Q: Which surface of the target does this binder cover? The target is L-threonylcarbamoyladenylate synthase from Bacteroidota, possibly a single domain of it, and the design is a 70-residue minibinder.

Target sequence: MQNEINDCLKVLKTGGVILFPTDTIWGLGCDATDQNAVNKVFDLKKRDKQKPLVILLYDENRLFDYVKDVPDVAFDLIELSDAPLTIIYSNAKNLAAEVIADDGSVAIRICKSDACSEVLKRFRKPIVATSANFSNKKAPADFNDISPDLIEKVDFVYNSEYYNTNKKPSQIIKINNDSTFKIIRS

Starting design: MVLELMKLGPDEEPIEVELRADVEPDEDEDEEVYEVIYNGKRKTFTDYREFLKEFLEVAEELQEEYLEEQ

Structure prediction before any mutation:
Amino acid sequence: MQNEINDCLKVLKTGGVILFPTDTIWGLGCDATDQNAVNKVFDLKKRDKQKPLVILLYDENRLFDYVKDVPDVAFDLIELSDAPLTIIYSNAKNLAAEVIADDGSVAIRICKSDACSEVLKRFRKPIVATSANFSNKKAPADFNDISPDLIEKVDFVYNSEYYNTNKKPSQIIKINNDSTFKIIRS
Amino acid sequence: MVLELMKLGPDEEPIEVELRADVEPDEDEDEEVYEVIYNGKRKTFTDYREFLKEFLEVAEELQEEYLEEQ
């Protein structure tokens, strides 16, 4: 457990790809600020680079490092939500280009789940989290549904005997920083 | 500022908006009014925290319906 976390952090710090439990399902992850590591995840998944990835952070106060203007409503949503929540923010910064959408937005989930919380807390930088499947396949519900071909391509795998995730997917809320008000006023 | 609940495709990409809410009050009204728009239906609120809680509750209900259809 402590040795596992240290090994995971070592792989993340060297640009490796991990297979880890999250607050939703098992995910493929890497350092979201490392362009080469992010490219490995896209290549491994055979994923279209126009389909941006979700990134995880432990501490919502770190959002200011990766989003130029964090709307106050984001913190209210994070506080009020009792389910996994991903927020799409405008004006991303300090991230690998491939995690940022063409319009400059980025999808970030604050995750304090015990399953991945210690790695997120100690890494202190955002970690990519995407479903552990090849592109256009159904996301695996648990570890046993993950393709062995995919598992053998990652650099580190958490011990699946201690972690069993079968949770709902995250909700995704986009915050548009458009200054125009309400549809009803048009 | 608008909140949009996004429906995801098989690769976790946003493909469509399921729910939309305006977090800024209508400045043309005598009081602050927040709106949640769901399937063409509109709910209005004067309390910011009630508005946000309703948005999140509708989002959870939509997600539960989706999972039951799987």

A: It covers an exposed strand, target Q171 to N176, and a nearby helical face where hydrophobic V73, L77 and L80 lie beside acidic D76 and E79. The binder's first strand pairs with the target strand, while its helix rests on the helical face. Every structure and outcome described here is computed, not measured.

Q: With that as the working design, what does L8→I do?

A: It is predicted to be damaging. Both side chains reach from the first strand to target I172, but the mutant shifts position, and binder V2 loses its backbone hydrogen bond with target N176. Isoleucine's branch near the backbone may fit less comfortably here.

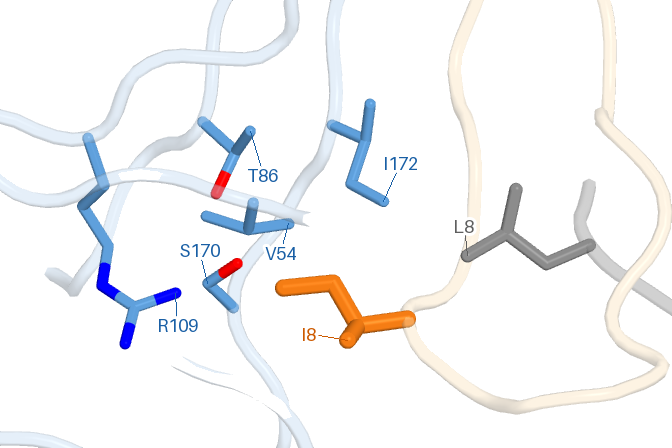
L8→I near target S170 and I172, with the old binder laid onto the new pose, the old side chain gray, the new one orange and target residues blue. The close-ups each come from a single predicted structure, whose polar contacts are dashed; the text follows the consensus of the predictions, so the two can differ.

Q: What about L5→Q in the same strand?

A: The predicted effect is negative. Binder L5 only grazes target Q171, I172 and I173, yet the mutant has no reliable placement. Leucine may support the binder's own fold.

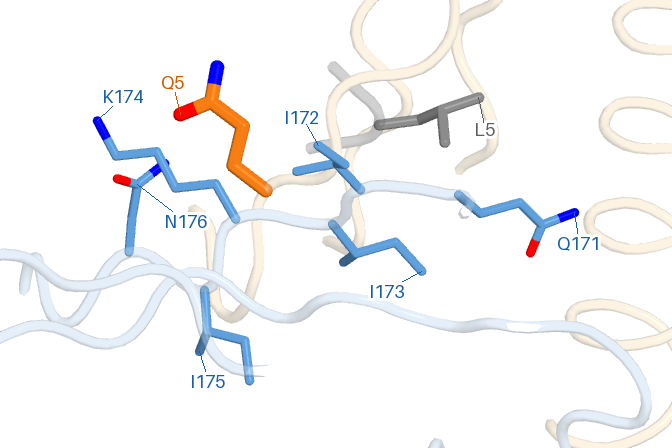
L5→Q laid onto the earlier pose, beside target Q171 to N176.

Q: And R49→Q/F55→L in the helix?

A: This is predicted to destabilize the complex greatly. Binder R49 forms a salt bridge with target E79, and binder F55 rests against target I173; with both replaced, the docking is uncertain. Either the lost charge or the smaller hydrophobic group could be responsible.

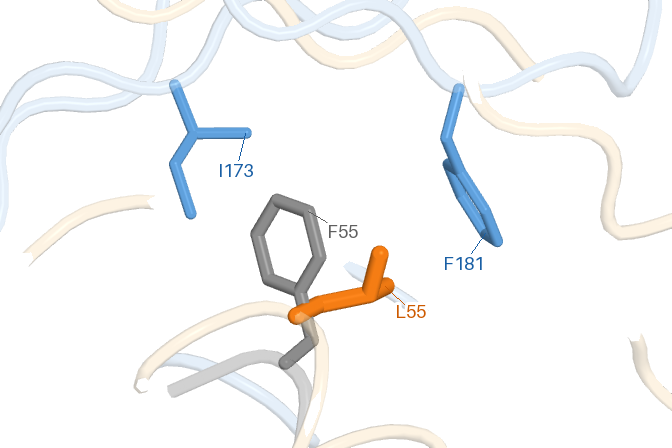
F55→L with target I173 and F181.

Q: How does L5→K/R20→E fare?

A: It is predicted to be severely damaging, with no dependable binding arrangement. Binder L5 has only marginal contact, and R20, in the second strand, has nothing persistent, so the interface contacts do not explain the result.

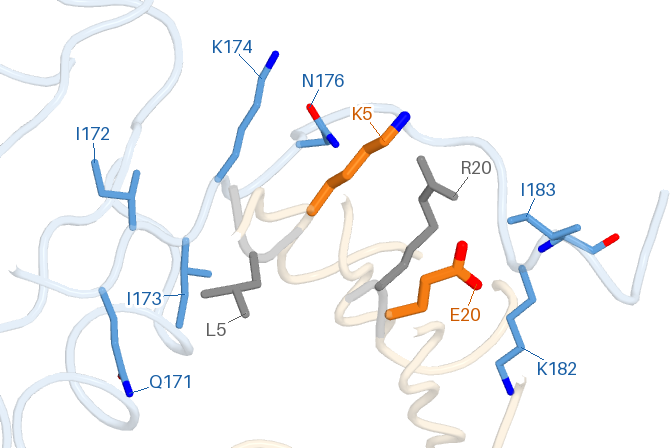
L5→K/R20→E laid onto the earlier pose, near target I172, I173 and K182.

Q: What happens with E4→D/P25→Y?

A: The pair is predicted to be advantageous and enters the working design. Binder D4 keeps glutamate's hydrogen bonds to target K174's backbone and to N176. In the second strand, P25 only brushes target K182, whereas Y25 pairs its backbone with target K182 and I184. Proline lacks an amide hydrogen, so replacing it plausibly permits that pairing, though neither mutation is tested alone.

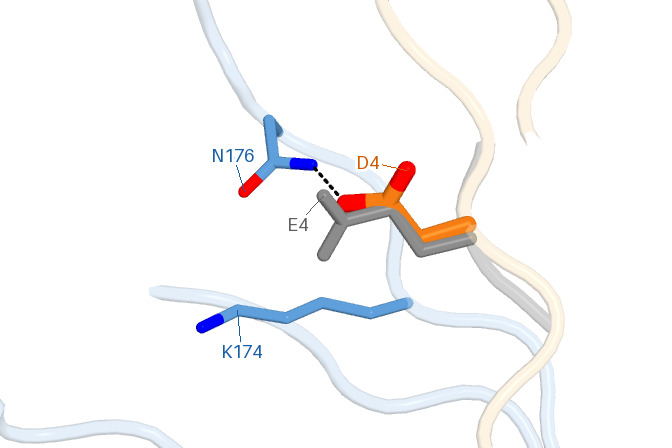
E4→D with target K174 and N176.

Q: What does M6→K do?

A: The predicted effect is strongly negative. In the first strand, M6 pairs with the backbone of target I172 and lies against target I172 and K174. The mutant cannot be placed reliably, perhaps because it brings a positive charge to a greasy spot beside another lysine.

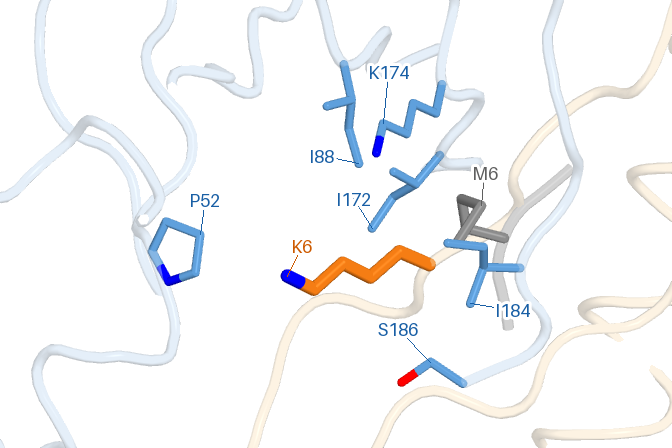
M6→K near target I172, K174 and I184.

Q: And E24→M/Y48→Q?

A: This is predicted to stabilize the complex, so both are kept. Binder E24 leans on target K182 and I184, while M24 merely skims target F181. In the helix, Q48 preserves tyrosine's hydrogen bond to target D76 and also touches target V73. Binder R49 gains a salt bridge with target D76, and binder L52 reaches target L77. The helix may sit more snugly, but neither mutation can take sole credit.

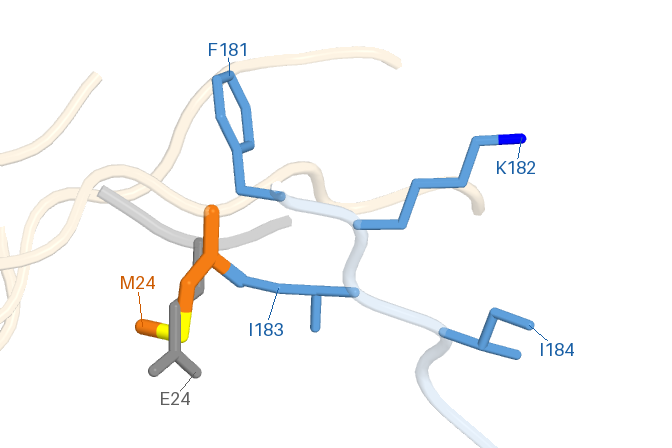
E24→M beside target F181 to I184.

Q: How about D4→N/V33→R?

A: It is predicted to be highly damaging. Binder N4 retains the backbone bond to target K174 but loses the hydrogen bond to target N176. In the third strand, R33 touches target I184, where V33 has no consistent contact. The lost bond may contribute, though the two effects are mixed.

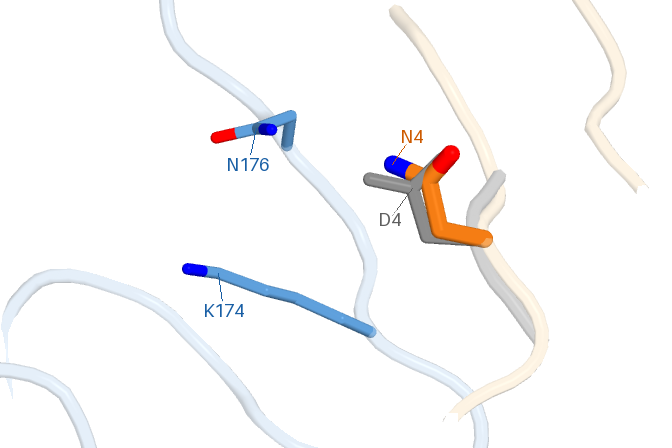
D4→N with target K174 and N176.

Q: What comes of E27→W/Q63→S?

A: The complex is predicted to be greatly destabilized. Binder loop residue 27 goes from grazing target I183 to resting on it, but S63, in the helix, loses glutamine's hydrogen bond to the backbone of target P169. Serine may be too short, although tryptophan could carry its own cost.

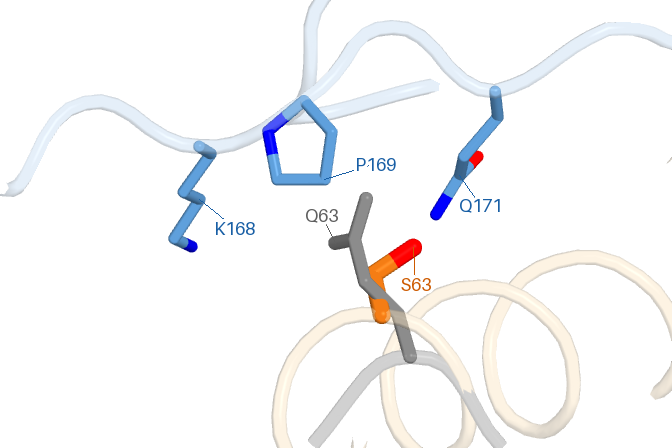
Q63→S with target K168, P169 and Q171.

Q: And M24→E/Q48→E?

A: The predicted effect is negative. Binder E24 regains contact with target K182 and I184, but E48 replaces a hydrogen bond to target D76 with a nearby like charge. Repulsion is a plausible cause, though it is not isolated.

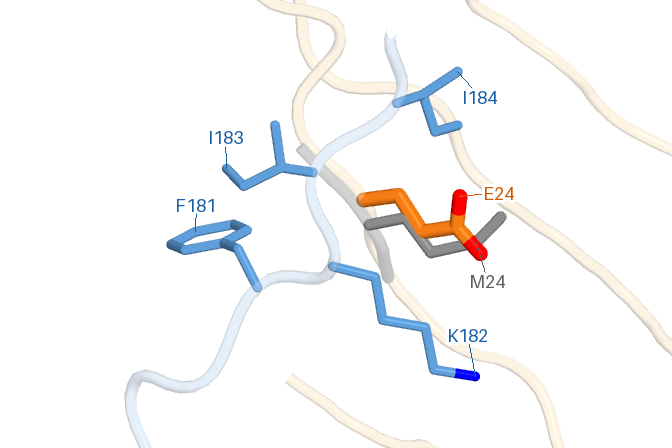
M24→E beside target F181 to I184.

Q: What about E27→N/A59→D?

A: This is predicted to be very damaging, leaving the binder's position unresolved. Binder E27 hardly meets the target, whereas the backbone of A59, in the helix, hydrogen-bonds to target Q171. Such close quarters may not accommodate aspartate, though either mutation could matter.

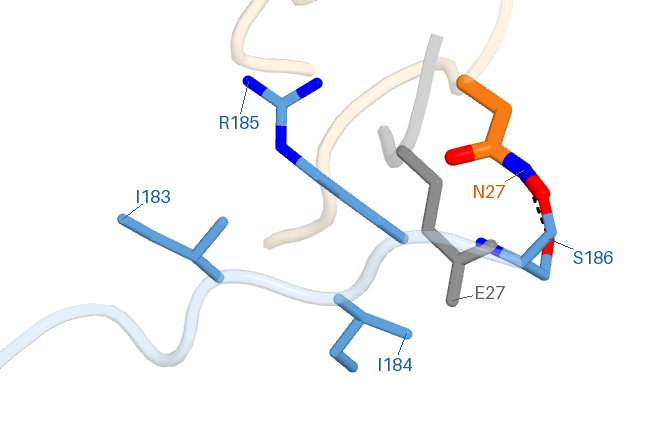
E27→N beside target I183 to S186.

Q: How does L3→M/D4→I fare?

A: It is predicted to destabilize the complex severely, and no trustworthy arrangement emerges. Binder L3 nestles against target V73 and I175, where flexible methionine may fit less well. Isoleucine also cannot reproduce the side-chain hydrogen bond from binder D4 to target N176.

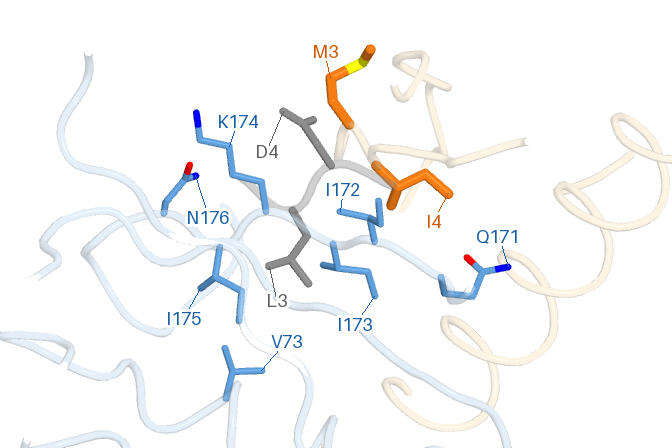
L3→M/D4→I near target V73, I175 and N176.

Q: And D26→S/L52→P?

A: The predicted effect is sharply negative, with the docking uncertain. Binder D26, in the second strand, has no regular partner, but L52 sits among target V73, D76, L77 and L80. Proline is the likelier culprit, since it would shrink that contact and disrupt the helix.

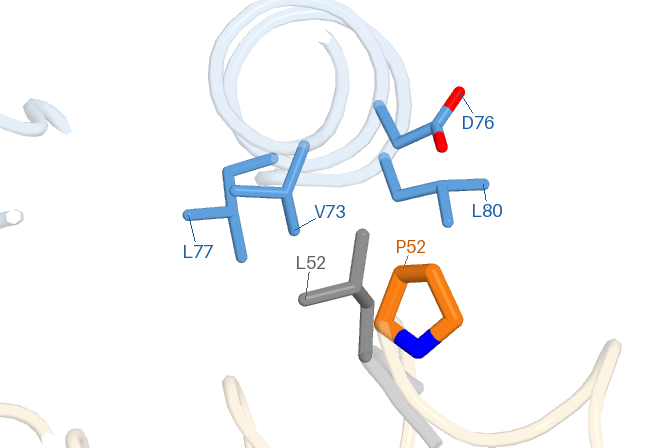
L52→P with target V73, D76, L77 and L80.

Q: What does M6→K do in the present working design?

A: Again it is predicted to be severely damaging. Methionine's contacts with target I172 and K174 give way to an unreliable placement, suggesting that lysine suits neither background.

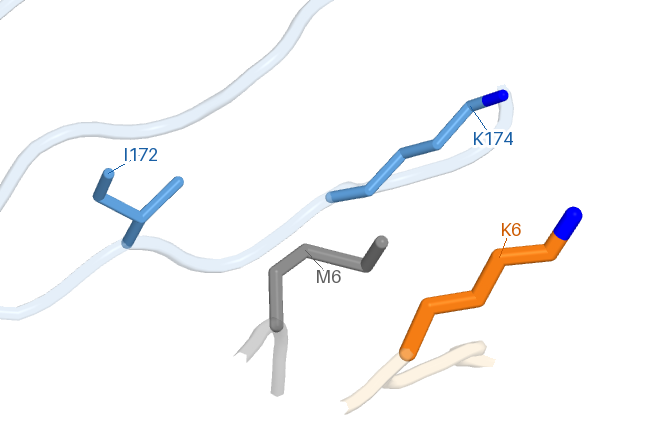
M6→K with target I172 and K174.

Q: What about V2→T?

A: It is predicted to be advantageous and joins the working design. Binder T2 keeps the first strand's backbone pairing with target N176 and adds another hydrogen bond to that residue. Threonine retains valine's strand-friendly branched shape, and its hydroxyl probably explains the gain.

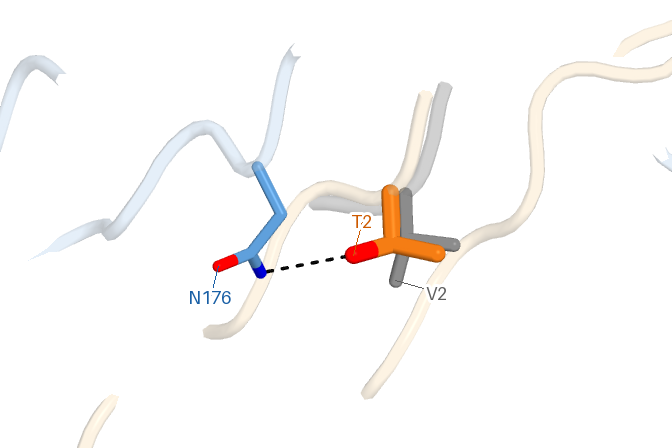
V2→T with target N176.

Q: And D4→N alone?

A: The predicted effect is negative. Backbone pairing with target K174 survives, but the hydrogen bond to target N176 disappears and binder loop contacts rearrange. Aspartate, like the original glutamate, probably accepts that bond more readily than neutral asparagine.

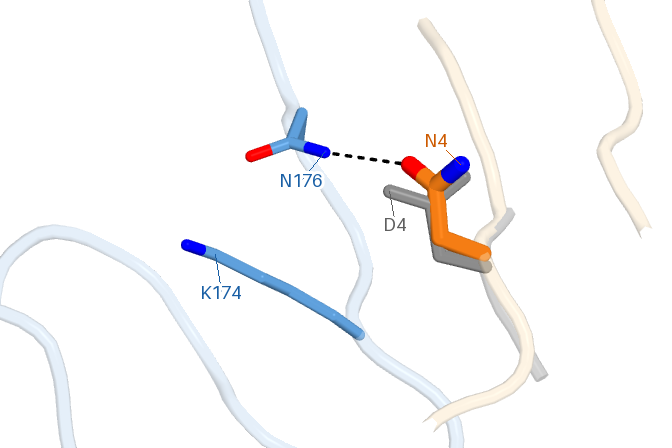
D4→N beside target K174 and N176.

Q: What happens with D4→N/M6→K?

A: Together they are predicted to be heavily damaging. The mutant has no convincing placement, consistent with disturbing both binder D4's bond to target N176 and binder M6's contact with target I172.

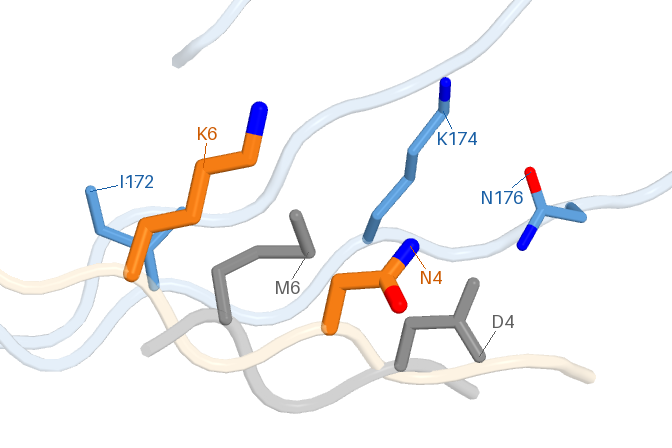
D4→N/M6→K laid onto the earlier pose, with target I172, K174 and N176.

Q: Which design comes out best overall?

A: The one carrying V2→T/E4→D/E24→M/P25→Y/Y48→Q. Relative to the start, these mutations are predicted to stabilize the complex greatly, and the interface is modelled with confidence.

Final design: MTLDLMKLGPDEEPIEVELRADVMYDEDEDEEVYEVIYNGKRKTFTDQREFLKEFLEVAEELQEEYLEEQ

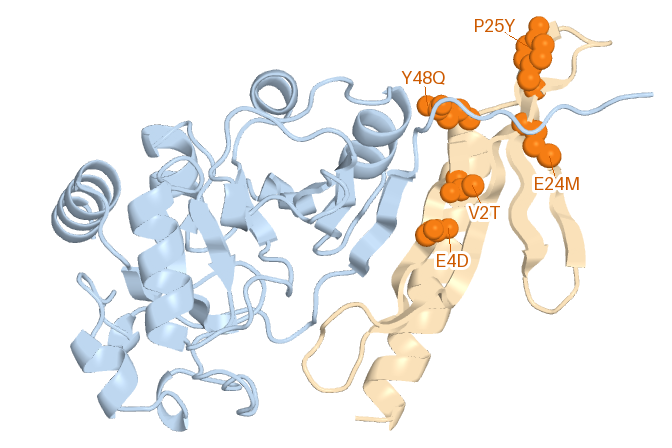
The final complex, with the target pale blue, the binder pale orange and side chains that differ from the start as orange spheres.

Q: What does this target want from a binder?

A: The predictions favor backbone pairing along two strands: binder positions 2, 4 and 6 with target N176, K174 and I172, and position 25 with target K182 and I184. In the binder, they favor threonine at 2, an acid at 4, hydrophobic side chains at 3, 5 and 6, leucine at 8, and an available backbone amide at 25.

Along the binder's helix, hydrophobic L52, F55 and L56 cover target V73, L77, L80 and I173. Around them, neutral Q48 and positive R49 meet the target's acids, small A59 sits by target Q171, and long, polar Q63 reaches target P169.

The predictions disfavor glutamine at binder position 5, lysine at 6, asparagine at 4 and isoleucine at 8. Paired mutations also argue, less directly, against acids at 48 or 59 and proline within the helix.